A glycine sits in a short loop between helices of the target, a bacterial LTXXQ motif family protein. Having no side chain, it leaves the backbone open to a binder, amid hydrophobic residues bordered by lysines and arginines. The binder examined here was a nanobody (VHH) of 120 residues.

Target sequence: MKKIIVLLLLLTVSVAQAQKNQKAVALAEKLSKVMEFDEDQNAKLLELILDRNNKKRALRKEYADDKDTFKVKAKEVEKAYNKDLRVLAGIEKFKLLVVYRKAKRAANN

Starting nanobody sequence: DVQLVESGGGLVQAGGSLRLSCAASGFTFSDYDMYWGRQAPGKGREWVSGITPDGGYTAYASSVKGRFTISRDNAKNTLYLQMNNLKPEDTALYYCAKLVVDDDQFTDYWGQGTQVTVSS

Residues are numbered sequentially along each chain, without an antibody numbering scheme. All structures and outcomes described here were computed, and they remain predictions untested by experiment.

In the starting complex, that glycine, G90, lay against the binder's Y35 and W47. The binder's CDR1 and CDR2 covered the preceding helix, around target K83, R86, V87 and L88, while CDR3 followed the target from I91 to R105. Each candidate was made from the best design so far and compared with it.

## Candidate 1: A59V

Per the model, A59V in CDR2 probably impaired recognition of the target. The alanine had rested against target V87 and L88, and with valine the binder could not be placed reliably. A hydrophobic patch can seem to invite a larger side chain, but the branched valine may have been too bulky for this spot. The starting design was kept.

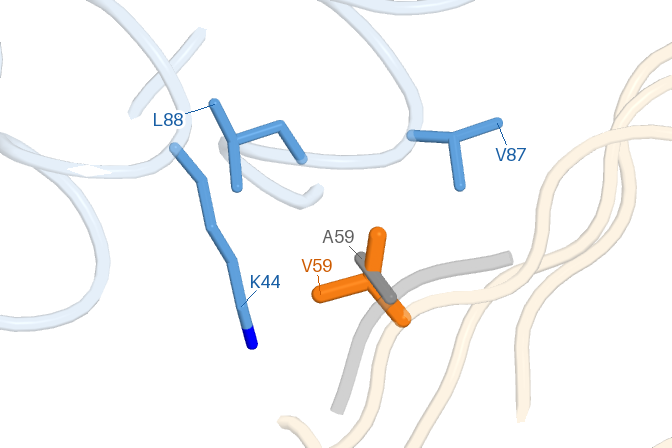
A59V is shown near target K44, V87 and L88, with the old side chain in gray, the new one in orange and target residues in blue. These views use one predicted model apiece and draw its polar contacts as dashes; the description keeps to bonds found in a majority of the models.

## Candidate 2: Y57E

From what the model said, Y57E in CDR2 likely diminished binding severely. The tyrosine had spread across target L48, D84, V87 and L88, whereas the variant had no dependable binding geometry. Glutamate removed a broad ring from a mostly nonpolar surface and may also have repelled target D84. Y57 stayed.

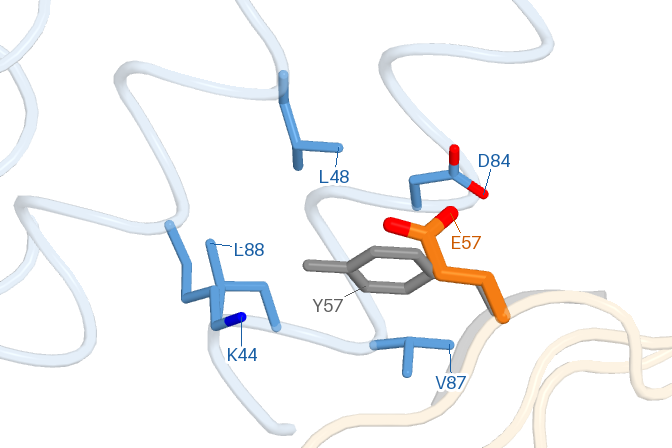
Y57E is laid onto the earlier design's pose, beside target K44, L48, D84, V87 and L88.

## Candidate 3: F106A

Put simply, F106A in CDR3 was predicted to make this binder stick to the target much more tightly. Phenylalanine had leaned on target K95 and V98. Alanine kept the K95 contact, and the binder's D103 gained a backbone hydrogen bond to target R105.

One reading is that the ring had crowded the interface, and its removal let CDR3 settle more comfortably along the helix. A residue can touch the target and still cost more than it contributes. This candidate became the best design so far.

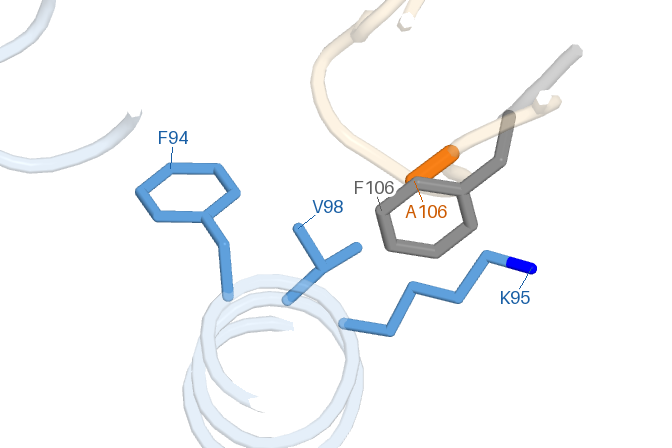
F106A is shown with target F94, K95 and V98.

## Candidate 4: D54S

D54S in CDR2 rendered the binder neither more nor less potent in its predicted binding. Neither aspartate nor serine made a lasting contact with the target, which probably explains the indifference. The binder's A59 lost its contact with target L88 at no evident cost. The mutation was not carried forward.

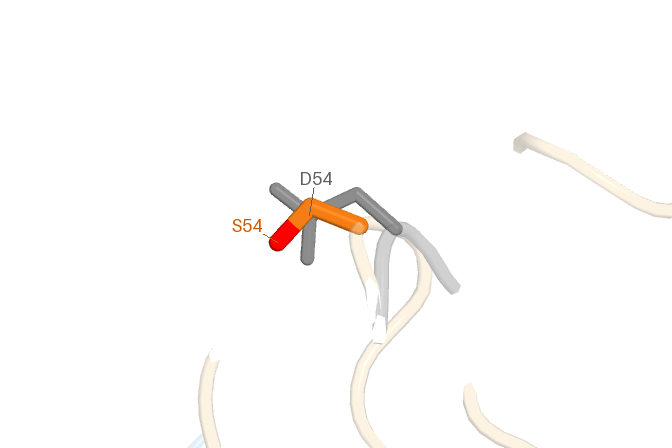
D54S is shown with no target residue close enough to be drawn.

## Candidate 5: Y35E

Due to Y35E in CDR1, the modelled interaction was badly undermined. The tyrosine had hydrogen-bonded to the backbone of target R86 and nestled against R86, V87, G90 and I91. With glutamate, no trustworthy complex emerged. A flat ring suits the exposed backbone around a glycine, whereas a shorter, charged side chain would probably cover it poorly and be costly to bury. Y35 was retained.

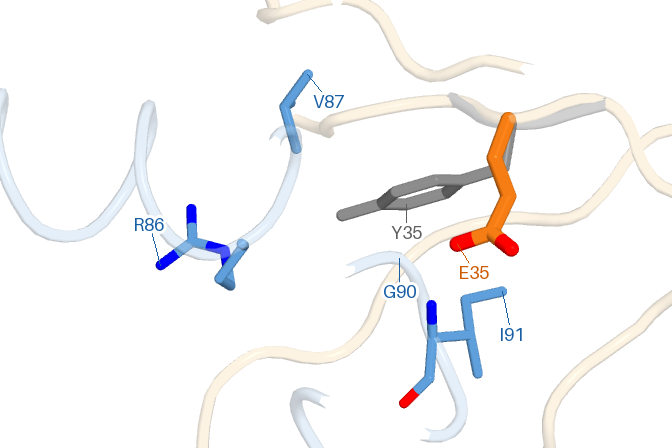
Y35E is superimposed on the earlier design's pose, with target R86, V87, G90 and I91.

## Candidate 6: Y57A

The mutation Y57A was made in CDR2, and the predicted outcome for binding was a steep decline. Without the ring that had covered target L48, D84, V87 and L88, the model could not settle on a placement. Alanine carries no charge, so repulsion alone could not account for both this result and Y57E. Loss of the tyrosine's broad packing surface is the simpler shared explanation, and the tyrosine was kept.

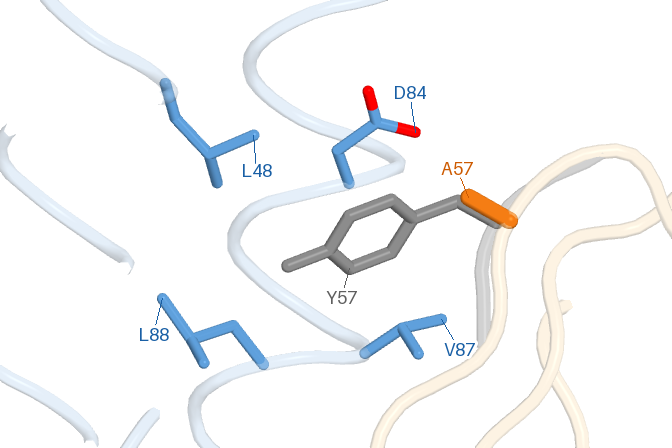
Y57A is laid onto the earlier design's pose, facing target L48, D84, V87 and L88.

## Candidate 7: L99Y

Per the model, L99Y in CDR3 probably impaired recognition of the target to a large degree. Leucine had touched only target I91, while tyrosine reached R86, I91, F94 and K95, and the binder's A106 lost its hold on target K95. Wider contact did not mean a better fit. The ring or its hydroxyl may have been awkward to accommodate, though the contacts alone did not explain so large a drop. The candidate was set aside.

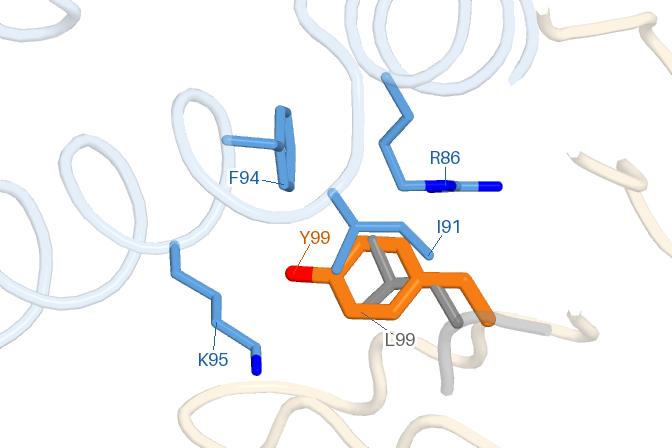
L99Y is shown among target R86, I91, F94 and K95.

## Candidate 8: L99F

From what the model said, L99F likely had no appreciable effect on binding. Phenylalanine reached the same target residues as tyrosine had, while the binder's A59 parted from target L88 and its A106 from target K95.

The two rings differ only by a hydroxyl, so the comparison suggests that tyrosine's trouble lay in bringing a polar group into nonpolar surroundings. Phenylalanine's extra bulk was tolerated but brought no net gain, and L99 remained.

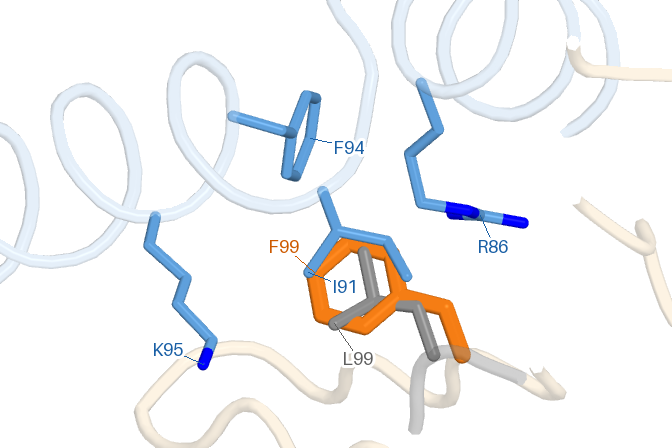
L99F is shown among target R86, I91, F94 and K95.

## Candidate 9: D33E

Put simply, D33E in CDR1 made the binder stick more tightly in the prediction. Aspartate had formed a salt bridge with target R86 and touched V87. Glutamate preserved both interactions and also lay against target K83, although the binder's Y35 gave up its contact with target V87.

The extra methylene probably gave the acid a more comfortable reach into this positively charged stretch of helix. D33E joined F106A in the best design so far.

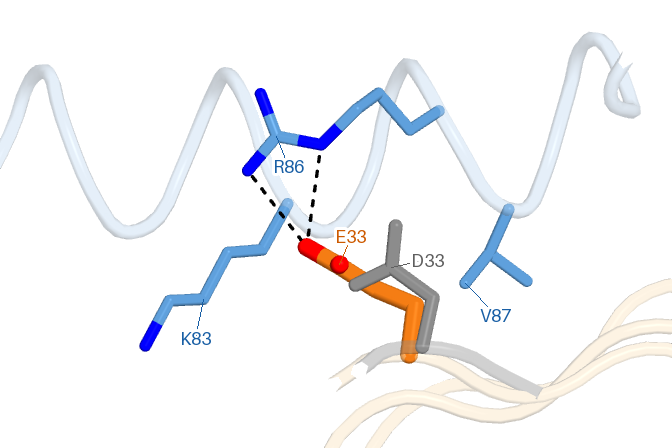
D33E is shown with target K83, R86 and V87.

## Candidate 10: Q105N

Q105N in CDR3 left the binder's expected potency of binding about where it was. Glutamine had only grazed target V98 and K102, and the shorter asparagine grazed V98 alone. Exchanging one amide for another at the fringe of the interface apparently mattered little, and the mutation was not adopted.

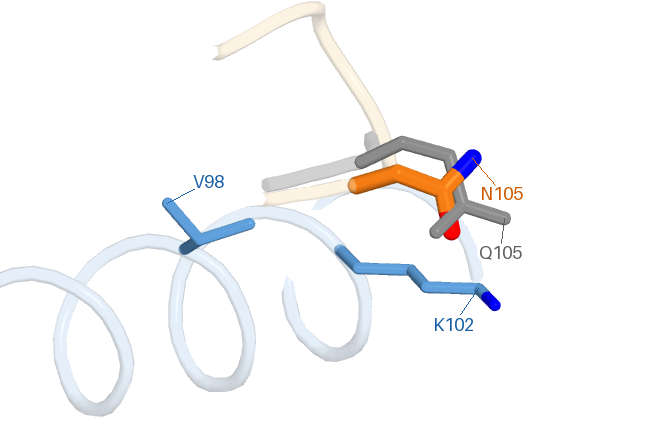
The binder's Q105N is shown near target V98 and K102.

## Candidate 11: A97E

Due to A97E at the base of CDR3, the computed interaction was undermined. Alanine had scarcely reached target I91. Glutamate pressed against it, and the binder's framework residue W110 lost its own contact with that isoleucine.

Salt bridges appeared elsewhere, from binder R45 to target E92 and from binder K65 to target D40, but they did not compensate. Giving a hydrophobic residue a charged neighbour in place of a tryptophan was probably a poor trade. A97 stayed.

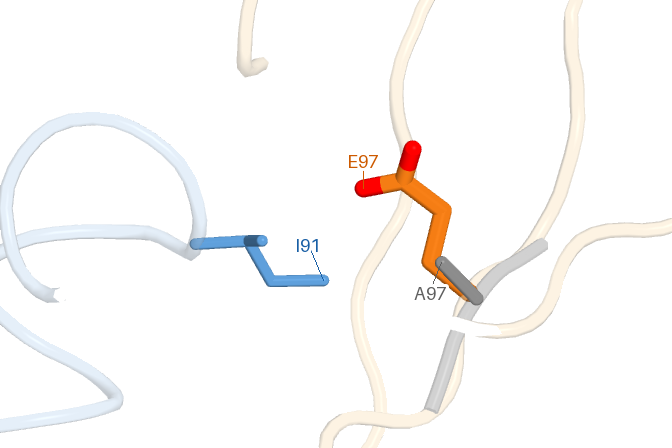
A97E is shown beside target I91.

## Candidate 12: D54S

The CDR2 mutation D54S was made again, now in the design carrying D33E, and the predicted outcome for binding was essentially no change. As before, neither side chain engaged the target steadily. Agreement across both backgrounds suggested that this charge contributed little to recognition. D54 was left in place.

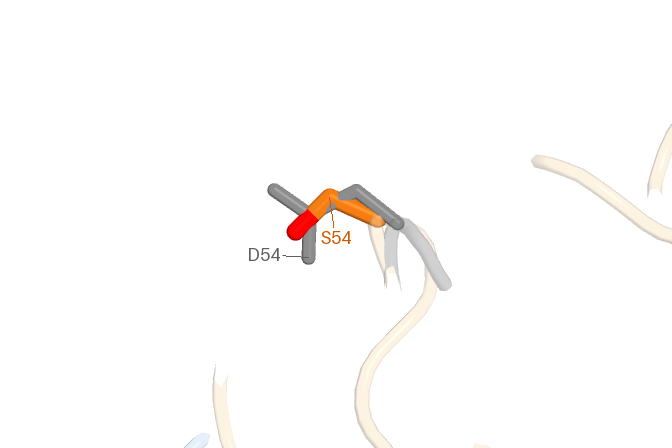
D54S is shown without target residues, since none is near enough to be drawn.

## Candidate 13: T58Y

Per the model, T58Y in CDR2 probably left recognition of the target intact. Threonine and tyrosine each merely brushed target V87. Although the binder's neighbouring Y57 and A59 were sensitive to mutation, adjacent side chains in an extended strand tend to point in opposite directions, so this one may have faced mostly away. The mutation was not kept.

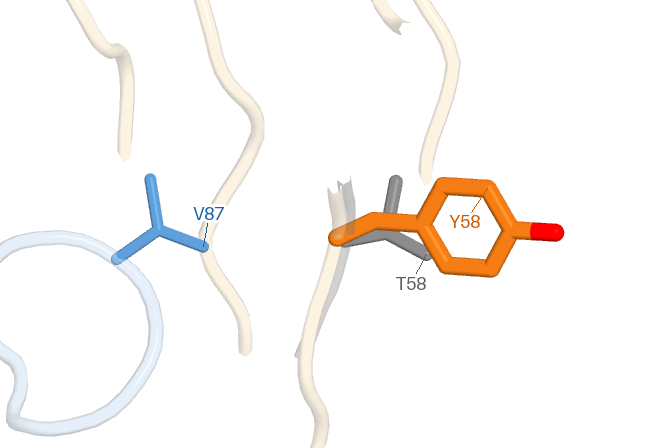
T58Y is shown near target V87.

## Candidate 14: D103G

From what the model said, D103G in CDR3 likely made little difference to binding. The aspartate residue had made a backbone hydrogen bond to target R105, whereas glycine only skimmed that arginine. This bond had appeared with F106A, and its harmless loss suggests that it was not the main source of that earlier gain. The design kept D103.

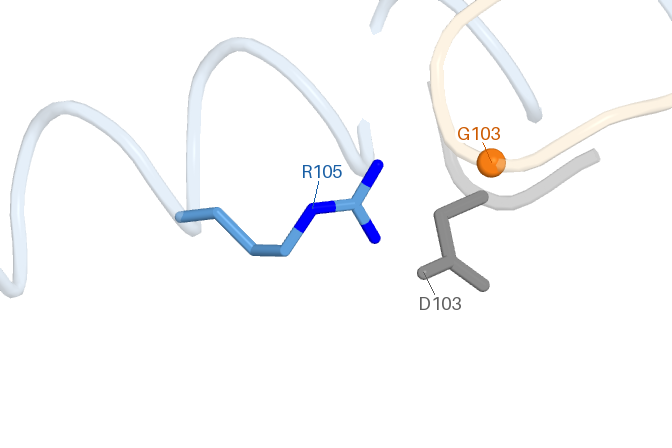
D103G is shown with target R105.

## Candidate 15: D108Y

Put simply, D108Y in CDR3 was predicted to make the binder stick far less tightly. Aspartate had lain against target I91 and K95 and formed a salt bridge with K95, despite the like charge of target E92 nearby. Tyrosine kept the packing and hydrogen-bonded to the backbone of target G90 and I91, but the salt bridge was gone.

Other contacts shifted too. The binder's L99 moved from target I91 to R86, and its Y35 regained target V87, while its T52 and A106 lost target K83 and K95, respectively. The missing charge pair and the rearranged packing probably outweighed the new hydrogen bonds. D108 was retained.

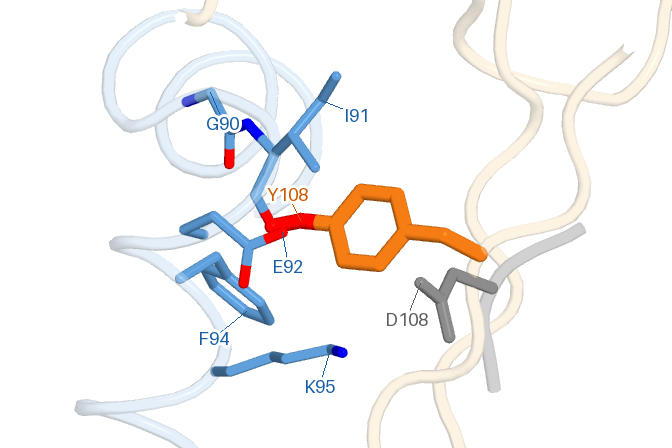
D108Y is shown with target G90, I91, E92, F94 and K95.

## Candidate 16: Y35N

Y35N in CDR1 rendered the binder less potent at binding the target, as modelled. Asparagine still touched target I91, but lost the packing against R86 and G90 and the hydrogen bond to the R86 backbone. The binder's D31 gained a backbone hydrogen bond to target K83, and its T52 shifted from target K83 to D84.

The neutral amide did less harm than glutamate had, yet both results pointed to a need for tyrosine's reach and flat surface. Y35 stayed.

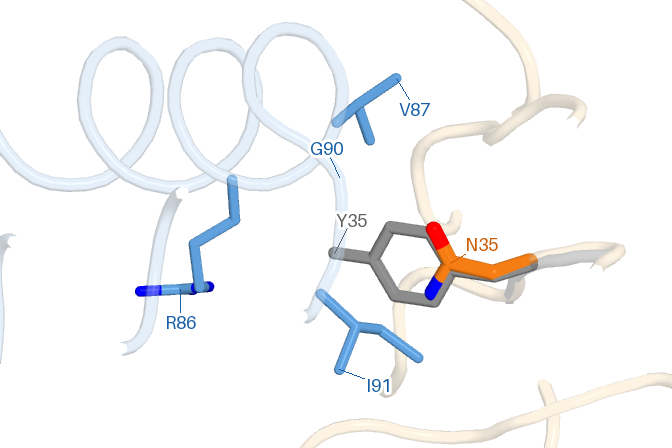
Y35N is shown with target R86, V87, G90 and I91.

## Candidate 17: L99R

Due to L99R in CDR3, the predicted interaction was greatly weakened. Leucine had rested on target I91, and the arginine variant could not be positioned with any certainty. A positive charge was probably unwelcome on a hydrophobic patch flanked by target R86 and K95. That fit the earlier pattern here, in which phenylalanine was tolerated and the more polar tyrosine was not. Leucine was kept.

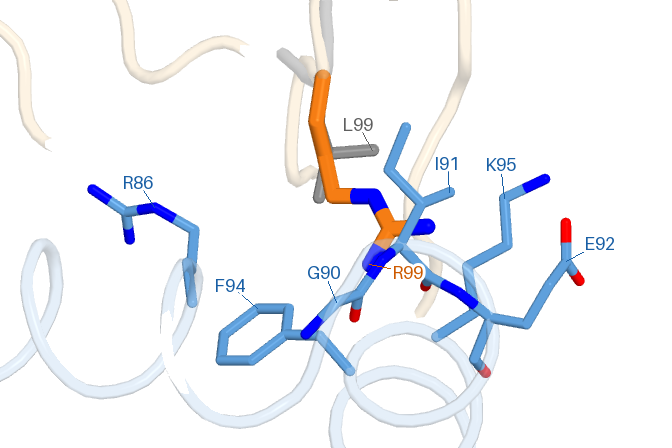
L99R is overlaid on the earlier design's pose, among target R86, G90, I91, E92, F94 and K95.

## Candidate 18: A106R

The mutation A106R was made in CDR3, and the computed outcome for binding was a sharp decline. In the best design so far, alanine sat against both target K95 and V98, but with arginine the model found no convincing arrangement. Phenylalanine and arginine both fared much worse than alanine, which suggests limited room. Repulsion from target K95 may have added to arginine's difficulty. A106 remained.

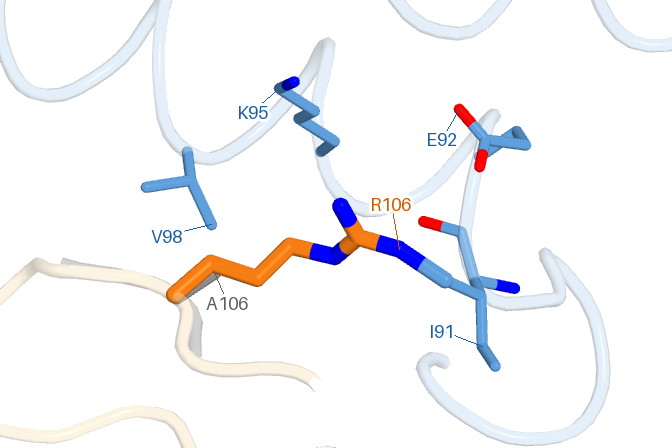
A106R is laid onto the earlier design's pose, near target I91, E92, K95 and V98.

## Candidate 19: I51V

Per the model, I51V in CDR2 probably left recognition of the target unchanged. Isoleucine and valine each made only glancing contact with target V87, so trimming one carbon apparently altered little at the interface. The mutation was not carried forward.

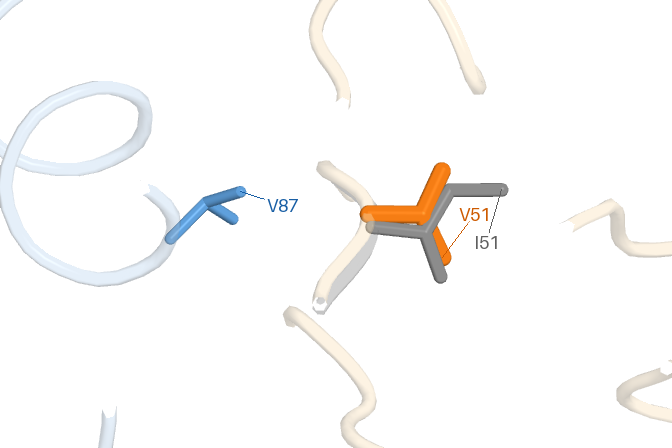
I51V is shown near target V87.

## The resulting design

The best design overall carried D33E and F106A, and it was predicted to bind far better than the starting nanobody, with a confidently modelled interface.

Final nanobody sequence: DVQLVESGGGLVQAGGSLRLSCAASGFTFSDYEMYWGRQAPGKGREWVSGITPDGGYTAYASSVKGRFTISRDNAKNTLYLQMNNLKPEDTALYYCAKLVVDDDQATDYWGQGTQVTVSS

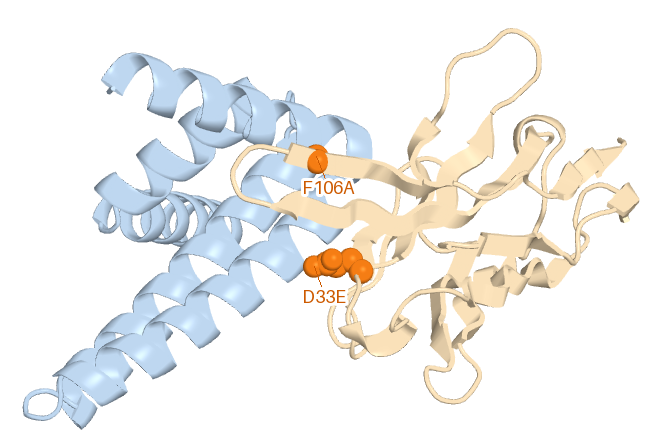
The whole final complex is shown with the target in pale blue, the binder in pale orange and the side chains changed by D33E and F106A as orange spheres.

## What this target wants from a binder

The predictions favored tyrosines at binder positions 35 and 57, the first lying over target G90 and bonding to the R86 backbone, the second covering the patch around target L48, V87 and L88. Every replacement tried for either lowered predicted binding. They also favored acids facing the target's basic residues, with glutamate preferred to aspartate at position 33, against target K83 and R86, and aspartate at position 108 paired with target K95.

Small side chains were preferred at binder positions 59 and 106, where alanine outperformed each larger residue tried. Position 99 called for a nonpolar side chain against target I91, with leucine and phenylalanine serving about equally. Binder positions 51, 54, 58, 103 and 105 tolerated the substitutions tested but gained nothing from them.

The predictions argued against bringing new charged or polar groups toward target I91 from positions 97 and 99, crowding the alanine sites, or trading the salt bridge to target K95 for a bulky ring. They favored side chains matched in size and polarity to their surroundings over those that simply touched more of the target.